# An antibody Fv against an HxlR-type helix-turn-helix protein

We start with an antibody Fv that rests against the helices and a short loop of its target, an HTH hxlR-type domain-containing protein from Bacteroidota.

Here is the Fv: VH: QVQLQESGPGLVKPSETLSLTCTVSGFSDERFHIHWVRQAPGKGLEWLGVITYFGKTYYNTPFTSRLTISVDTSKNQFSLKLSSVTAADTAVYYCARSRYTYFDHWGQGTLVTVSS VL: EIVLTQSPDFQSVTPKEKVTITCRASQSDSLNIHWYQQKPDQSPKLLIKHGSILQSGIPSRFSGSGSGTDFTLTINSLEAEDAATYYCQQQDNKGPTFGQGTKLEIK

And here is the target: MKTKQQAIIEKICPLEFAVNTISGKWKIPIIWRINEGEKRPSEMLRGIVSVDRRVLNQQLKELEGDGILSKKSFNELPPRVEYTLTPLGEKLVEVLWKLNAWGELLMEEKANN

Backbone model:
Amino acid sequence: MKTKQQAIIEKICPLEFAVNTISGKWKIPIIWRINEGEKRPSEMLRGIVSVDRRVLNQQLKELEGDGILSKKSFNELPPRVEYTLTPLGEKLVEVLWKLNAWGELLMEEKANN
Amino acid sequence: QVQLQESGPGLVKPSETLSLTCTVSGFSDERFHIHWVRQAPGKGLEWLGVITYFGKTYYNTPFTSRLTISVDTSKNQFSLKLSSVTAADTAVYYCARSRYTYFDHWGQGTLVTVSS
Amino acid sequence: EIVLTQSPDFQSVTPKEKVTITCRASQSDSLNIHWYQQKPDQSPKLLIKHGSILQSGIPSRFSGSGSGTDFTLTINSLEAEDAATYYCQQQDNKGPTFGQGTKLEIK
């Protein structure tokens, strides 16, 4: 028996599925910062403009649930949490590097207009 | 204005460790990365590795076993250590900054000669 | 790994000539080829970003073009000070790579 999510996946093209998975204001900034070495929600909260902790934590949970991030909890008081890229997340970063290169070109074109 | 300055011994004996420092001035809170690039006499540019603004390192494959890049953020100093050097490691060593996919600032370079 | 192959390796040139240097990427997924000039005993200097965008302070005799896997650097009217080695460069998730260089000398 298929879940509702599995039925939706079968109906859309892979590009649409990928874009929907990483869409929104926060997910790409989070992924990119983790790729650059940020690990803790507190580090990302300081760096990403206008995100609050509740929203950030929900985004991180969704990225973990989609298999892009892995969470590690440390046995401390209060508990420390760190996020890293999974193997699937590392492959996504390879794609994002190409998008980043296109974004640089786009930024240069707009600066010249 | 961002400036980069390499420093370190110009002469290193074979089998020892080459150790260099890149001091970055004019540093801001911008998210940039420091690369090390070398150039053997009469040869082209060879990328060695990078350290991100948050301390994550990536090394060029031939150097993964010998190269360590590190940062002392309290001094804005970036270090290169290359172990087990030979004459083939004689080169001018540059540090260079990237915020994007290109290098917008380069140090002046420092020559390191590996000689017994 | 993306390999950048420049042509020619070396060229002896006369002032006032038009000079063209090529850079070929082993894969077409590189969107950003950058060009550097390195004069003798100096650090590399950024000339052109993103295939065609001239860096601030670079003379207009320099231009760049190309797309996909084939890129060119053109010096429209060579001056003696342009005697240098020229490098193309790209970066992806595995780090930057440079072409092997093209050395221009004055006849």

Nothing here is measured; every structure and outcome is predicted. Numbering is sequential along each chain. Binder residues are labelled VH or VL, and all others are the target's.

VH His33, Thr52, Phe54 and Lys56 gather around the target's Asn35 to Glu38, where a helix becomes a loop. The third VH loop meets Glu104 and Glu108, while VL Gln91 and Asn93 lie against Trp97.

## 1. VH p.Arg31Leu / VL p.Gln91Met

The binder bearing VH p.Arg31Leu / VL p.Gln91Met is predicted to stick better than the start, and becomes our working design. VH Arg31 forms a salt bridge with Glu36 but crowds the target's equally positive Arg33; leucine only grazes both. VL Met91 keeps the packing against Trp97. Relief of repulsion may explain the gain, though neither mutation is tested alone.

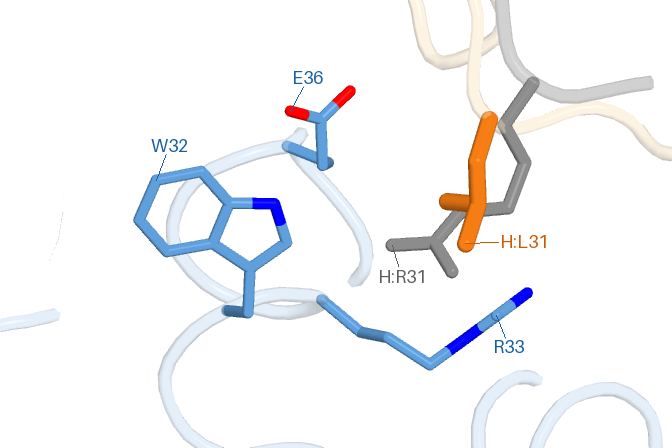
VH p.Arg31Leu, with the old side chain gray, the new one orange, and target Trp32, Arg33 and Glu36 blue. Each close-up shows one of several predicted models, with close polar atoms joined by dashes; the text follows the consensus of the predictions, so the two can differ.

## 2. VH p.Lys56Pro / VL p.Asp92Glu

Next comes VH p.Lys56Pro / VL p.Asp92Glu, and the computed outcome is a steep decline. Beforehand, VH Lys56 hydrogen-bonds to Asn35 and leans on Glu36, while VL Asp92 skims Trp97. The variant cannot be placed reliably. Proline cannot donate hydrogen bonds, but either mutation could be responsible.

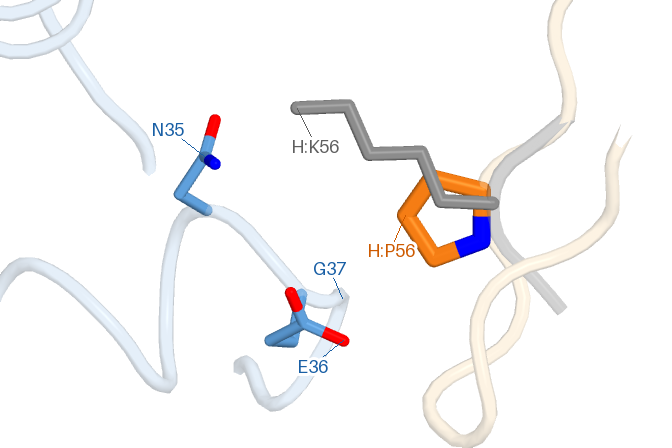
VH p.Lys56Pro, laid onto the earlier pose beside target Asn35, Glu36 and Gly37.

## 3. VH p.Lys56Gln

Set against the working design, VH p.Lys56Gln is a weaker predicted binder. Glutamine loses the hydrogen bonds to Asn35 and only brushes that stretch. Lysine's reach and positive charge probably suit this acidic helix end.

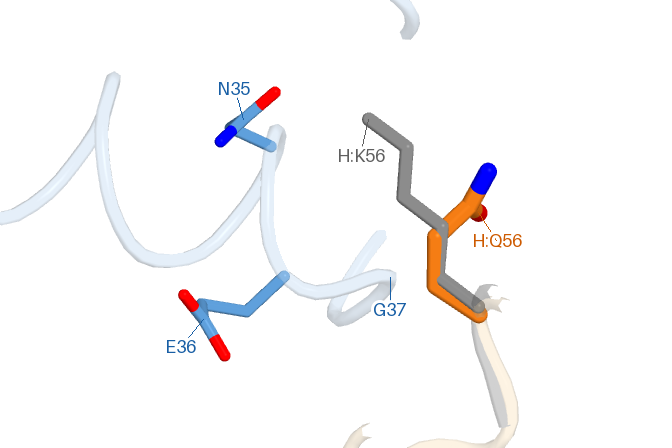
VH p.Lys56Gln beside target Asn35, Glu36 and Gly37.

## 4. VL p.Asp92Leu

The VL p.Asp92Leu mutation seems to hurt predicted binding badly. The aspartate makes only glancing contact with Trp97, yet with leucine no dependable pose emerges. The contacts do not explain this.

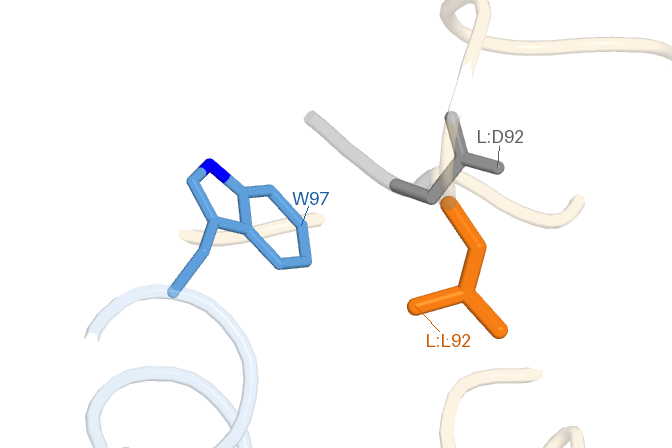
VL p.Asp92Leu, laid onto the earlier pose near target Trp97.

## 5. VH p.Leu31Ile / VH p.Phe54Ser

Relative to the working design, VH p.Leu31Ile / VH p.Phe54Ser makes the modelled interaction much weaker. Isoleucine, like leucine, hardly reaches the target's Arg33. VH Phe54 spreads across Glu36, Gly37 and Glu38, whereas serine offers a hydrogen bond to the Glu36 backbone. We might suspect the lost ring, but the mutations arrive together.

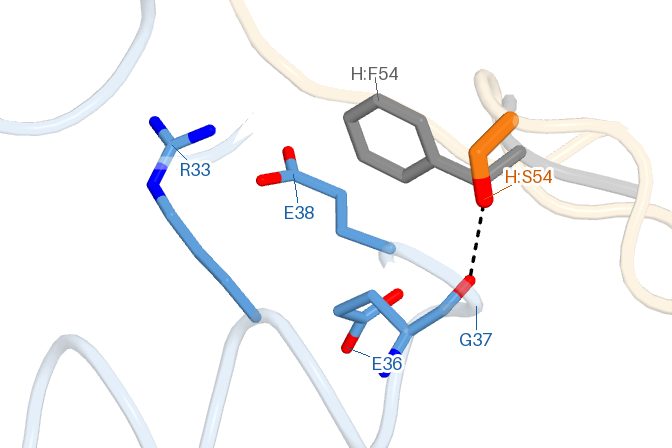
VH p.Phe54Ser with target Arg33, Glu36, Gly37 and Glu38.

## 6. VH p.Phe54Leu

On its own, VH p.Phe54Leu is expected to bind far worse than the working design. Leucine still meets Glu36 and Glu38 but leaves Gly37, and VH His33 loses its packing against Glu36. Glycine leaves the backbone accessible, and a flat ring probably covers it better than a branched side chain.

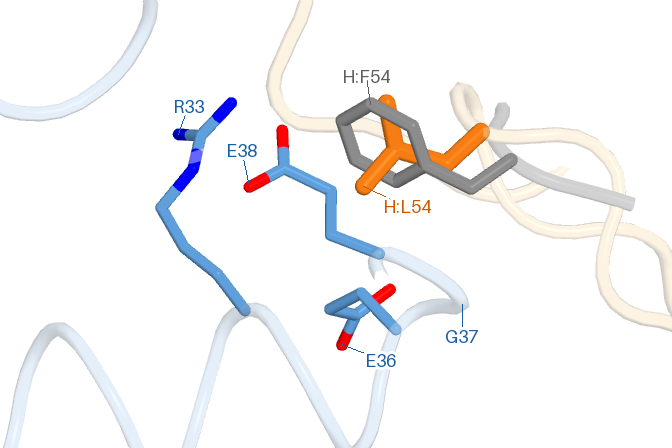
VH p.Phe54Leu with target Arg33, Glu36, Gly37 and Glu38.

## 7. VH p.His33Arg

The binder bearing VH p.His33Arg is predicted to hold the target better, and we carry it forward. Histidine hydrogen-bonds to Glu36; arginine makes a salt bridge there and also reaches Trp97. VL Asn93 gains a hydrogen bond to Asn35. A long, positive side chain apparently serves both the acid and the aromatic ring.

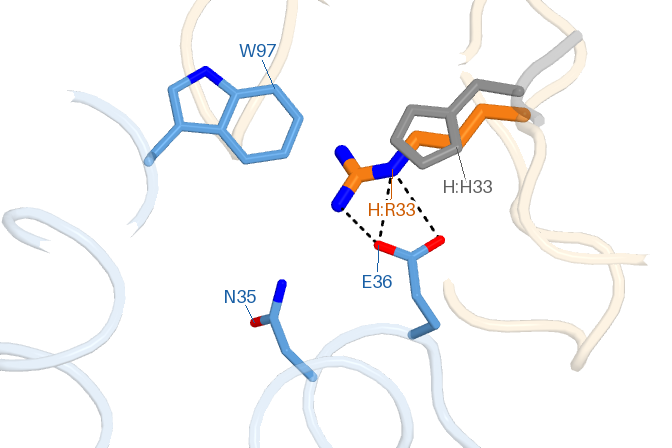
VH p.His33Arg with target Asn35, Glu36 and Trp97.

## 8. VL p.Asn93Gly

The next mutation is VL p.Asn93Gly, and computed binding is about unchanged. Asparagine bonds to Asn35 and rests on Val93 and Trp97, while glycine merely skims Trp97. Those contacts look dispensable, though the working design keeps asparagine.

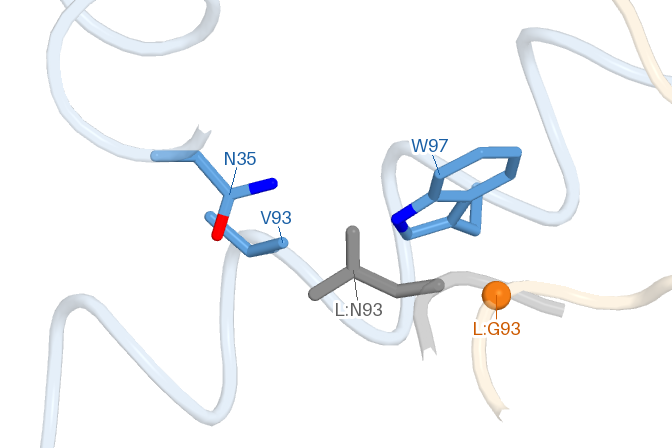
VL p.Asn93Gly with target Asn35, Val93 and Trp97.

## 9. VH p.Thr52Ser / VL p.Asp92Asn

The VH p.Thr52Ser / VL p.Asp92Asn variant is predicted to be a roughly equivalent binder, and is not kept. Serine preserves threonine's packing and its hydrogen bond to the Glu36 backbone. VL Asn92 grazes Trp97 as aspartate does, which suggests the charge there is optional.

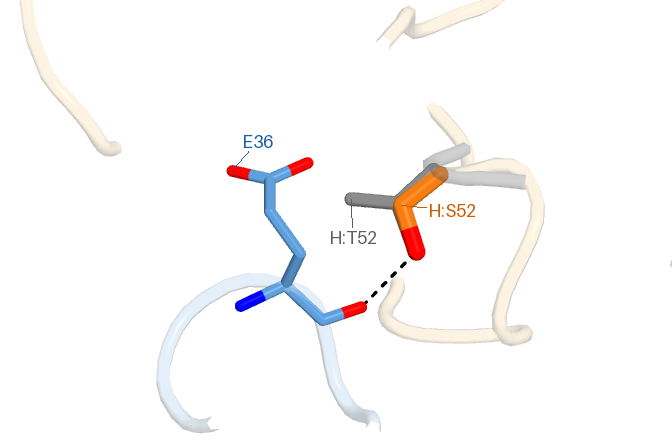
VH p.Thr52Ser beside target Glu36.

## 10. VH p.Phe32Tyr / VH p.Arg33Ile

The VH p.Phe32Tyr / VH p.Arg33Ile pair appears to hurt modelled binding severely. VH residue 32 goes from faint contact with Glu36 to nothing consistent. Isoleucine gives up the Glu36 salt bridge and the Trp97 packing, which is the likelier cause, although this design does not isolate it.

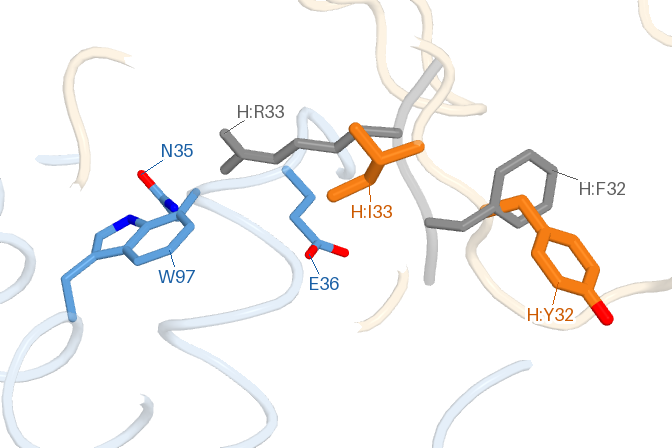
VH p.Phe32Tyr / VH p.Arg33Ile with target Asn35, Glu36 and Trp97.

## 11. VL p.Asp29Tyr

Relative to the working design, VL p.Asp29Tyr makes the predicted interaction neither clearly stronger nor weaker. The aspartate has no lasting target contact at this stage, and tyrosine settles against Lys98. That contact apparently adds little, so aspartate stays.

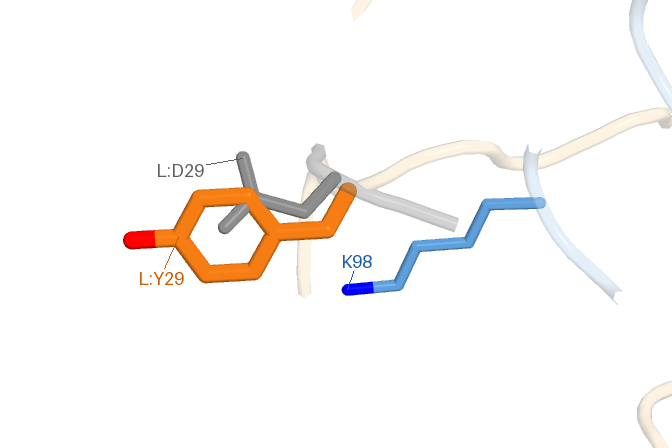
VL p.Asp29Tyr beside target Lys98.

## 12. VH p.Thr52Lys

VH p.Thr52Lys is expected to bind much worse than the working design. Lysine still touches Glu36 but loses the hydrogen bond to its backbone, and VH Lys56 loses its own to the Asn35 backbone. Since serine is tolerated, this spot probably needs a small hydroxyl side chain more than a positive charge.

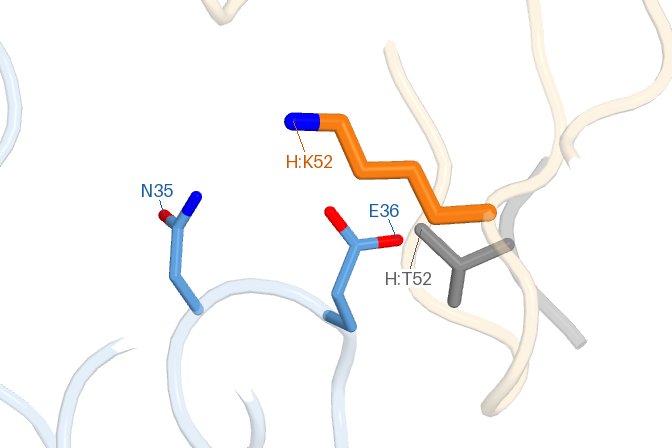
VH p.Thr52Lys with target Asn35 and Glu36.

## 13. VH p.Thr101Leu

The binder bearing VH p.Thr101Leu is predicted to stick better, and becomes the working design. Threonine touches Ala101 and hydrogen-bonds to Glu104; leucine lies against Trp97 instead. VH Tyr102 picks up a hydrogen bond to Glu104 and VL Leu31 meets Leu105, although VL Lys49 loses its salt bridge to Glu108. The gain may come from covering hydrophobic surface while Glu104 keeps a partner.

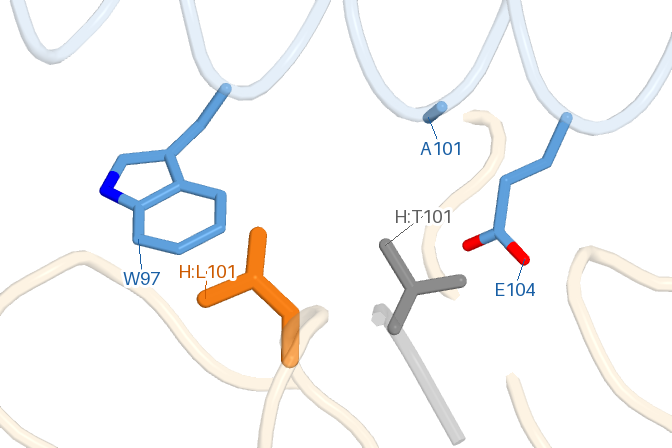
VH p.Thr101Leu with target Trp97, Ala101 and Glu104.

## 14. VH p.Leu31Val / VH p.Tyr100His

Now the binder takes VH p.Leu31Val / VH p.Tyr100His, and computed binding declines. VH residue 31 shifts its contact from the target's Arg33 to Glu36. VH His100 retains tyrosine's contact with Glu104 and adds a hydrogen bond to Asn100. Both side chains shrink, which may loosen the fit, but we cannot separate their effects.

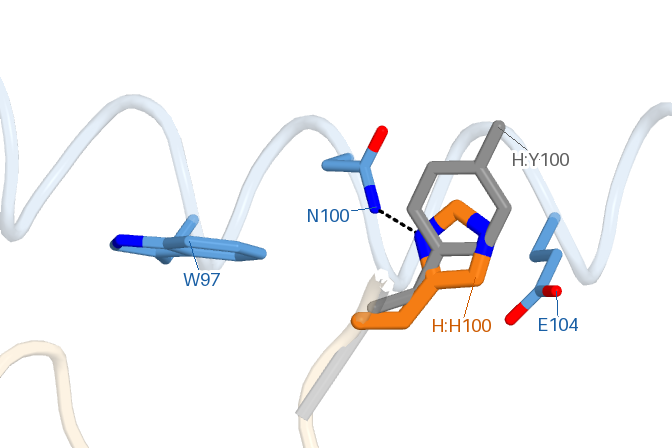
VH p.Tyr100His with target Trp97, Asn100 and Glu104.

## 15. VH p.Lys56Asp / VL p.His50Leu

Set against the working design, VH p.Lys56Asp / VL p.His50Leu is a far weaker predicted binder. Beforehand, VH Lys56 bonds to the Asn35 backbone, and VL His50 bonds to Glu104 and touches Ala101. The variant has no trustworthy pose. Placing an acid near Glu36 could be costly, as could removing a polar partner of Glu104.

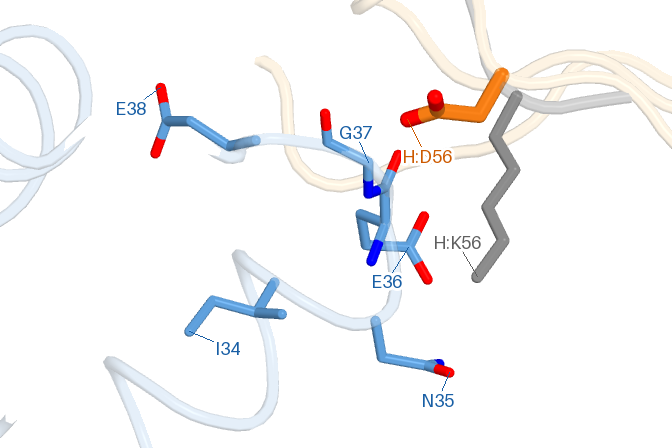
VH p.Lys56Asp, laid onto the earlier pose beside target Ile34 through Glu38.

## 16. VH p.Leu101Phe

The VH p.Leu101Phe mutation seems to do little to predicted binding, so leucine stays. Phenylalanine extends the contact from Trp97 to Asn100, Ala101 and Glu104. However, VH Tyr102 loses its hydrogen bond to Glu104, and VL Lys49 its salt bridge there. The gains and losses plausibly cancel.

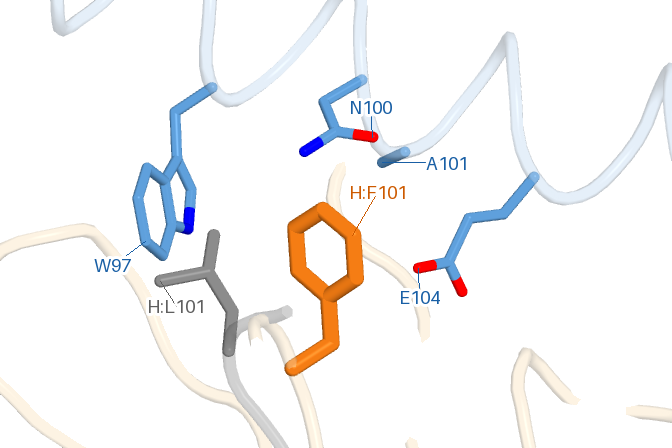
VH p.Leu101Phe with target Trp97, Asn100, Ala101 and Glu104.

## What this target wants

Design 13 is the best overall, with a confidently modelled interface and far better predicted binding than the start. It carries VH p.Arg31Leu / VH p.His33Arg / VH p.Thr101Leu / VL p.Gln91Met.

Its sequence is: VH: QVQLQESGPGLVKPSETLSLTCTVSGFSDELFRIHWVRQAPGKGLEWLGVITYFGKTYYNTPFTSRLTISVDTSKNQFSLKLSSVTAADTAVYYCARSRYLYFDHWGQGTLVTVSS VL: EIVLTQSPDFQSVTPKEKVTITCRASQSDSLNIHWYQQKPDQSPKLLIKHGSILQSGIPSRFSGSGSGTDFTLTINSLEAEDAATYYCQQMDNKGPTFGQGTKLEIK

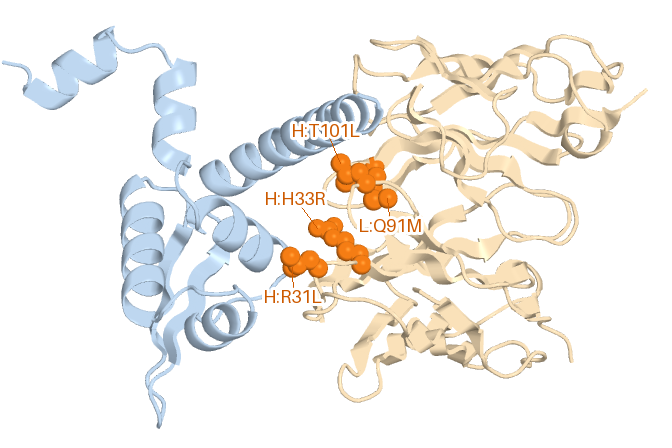
The final complex, with the target pale blue, the binder pale orange, and side chains that differ from the start as orange spheres.

Around the target's Asn35 to Glu38, the predictions favor arginine at VH 33 to pair with Glu36, a small hydroxyl side chain at VH 52 to bond with its backbone, an aromatic ring at VH 54 over Gly37, and lysine at VH 56 reaching Asn35.

Along the helix bearing Trp97, they favor leucine or phenylalanine at VH 101, with polar partners nearby for Glu104. VH Leu31 and VL Met91 are supported only as a pair, while VL 29 and VL 93 show some freedom.

They argue against leucine at VL 92, lysine at VH 52, removing the ring at VH 54, and replacing the lysine at VH 56. Although this surface is rich in glutamate, positive charge is favored only where it fits.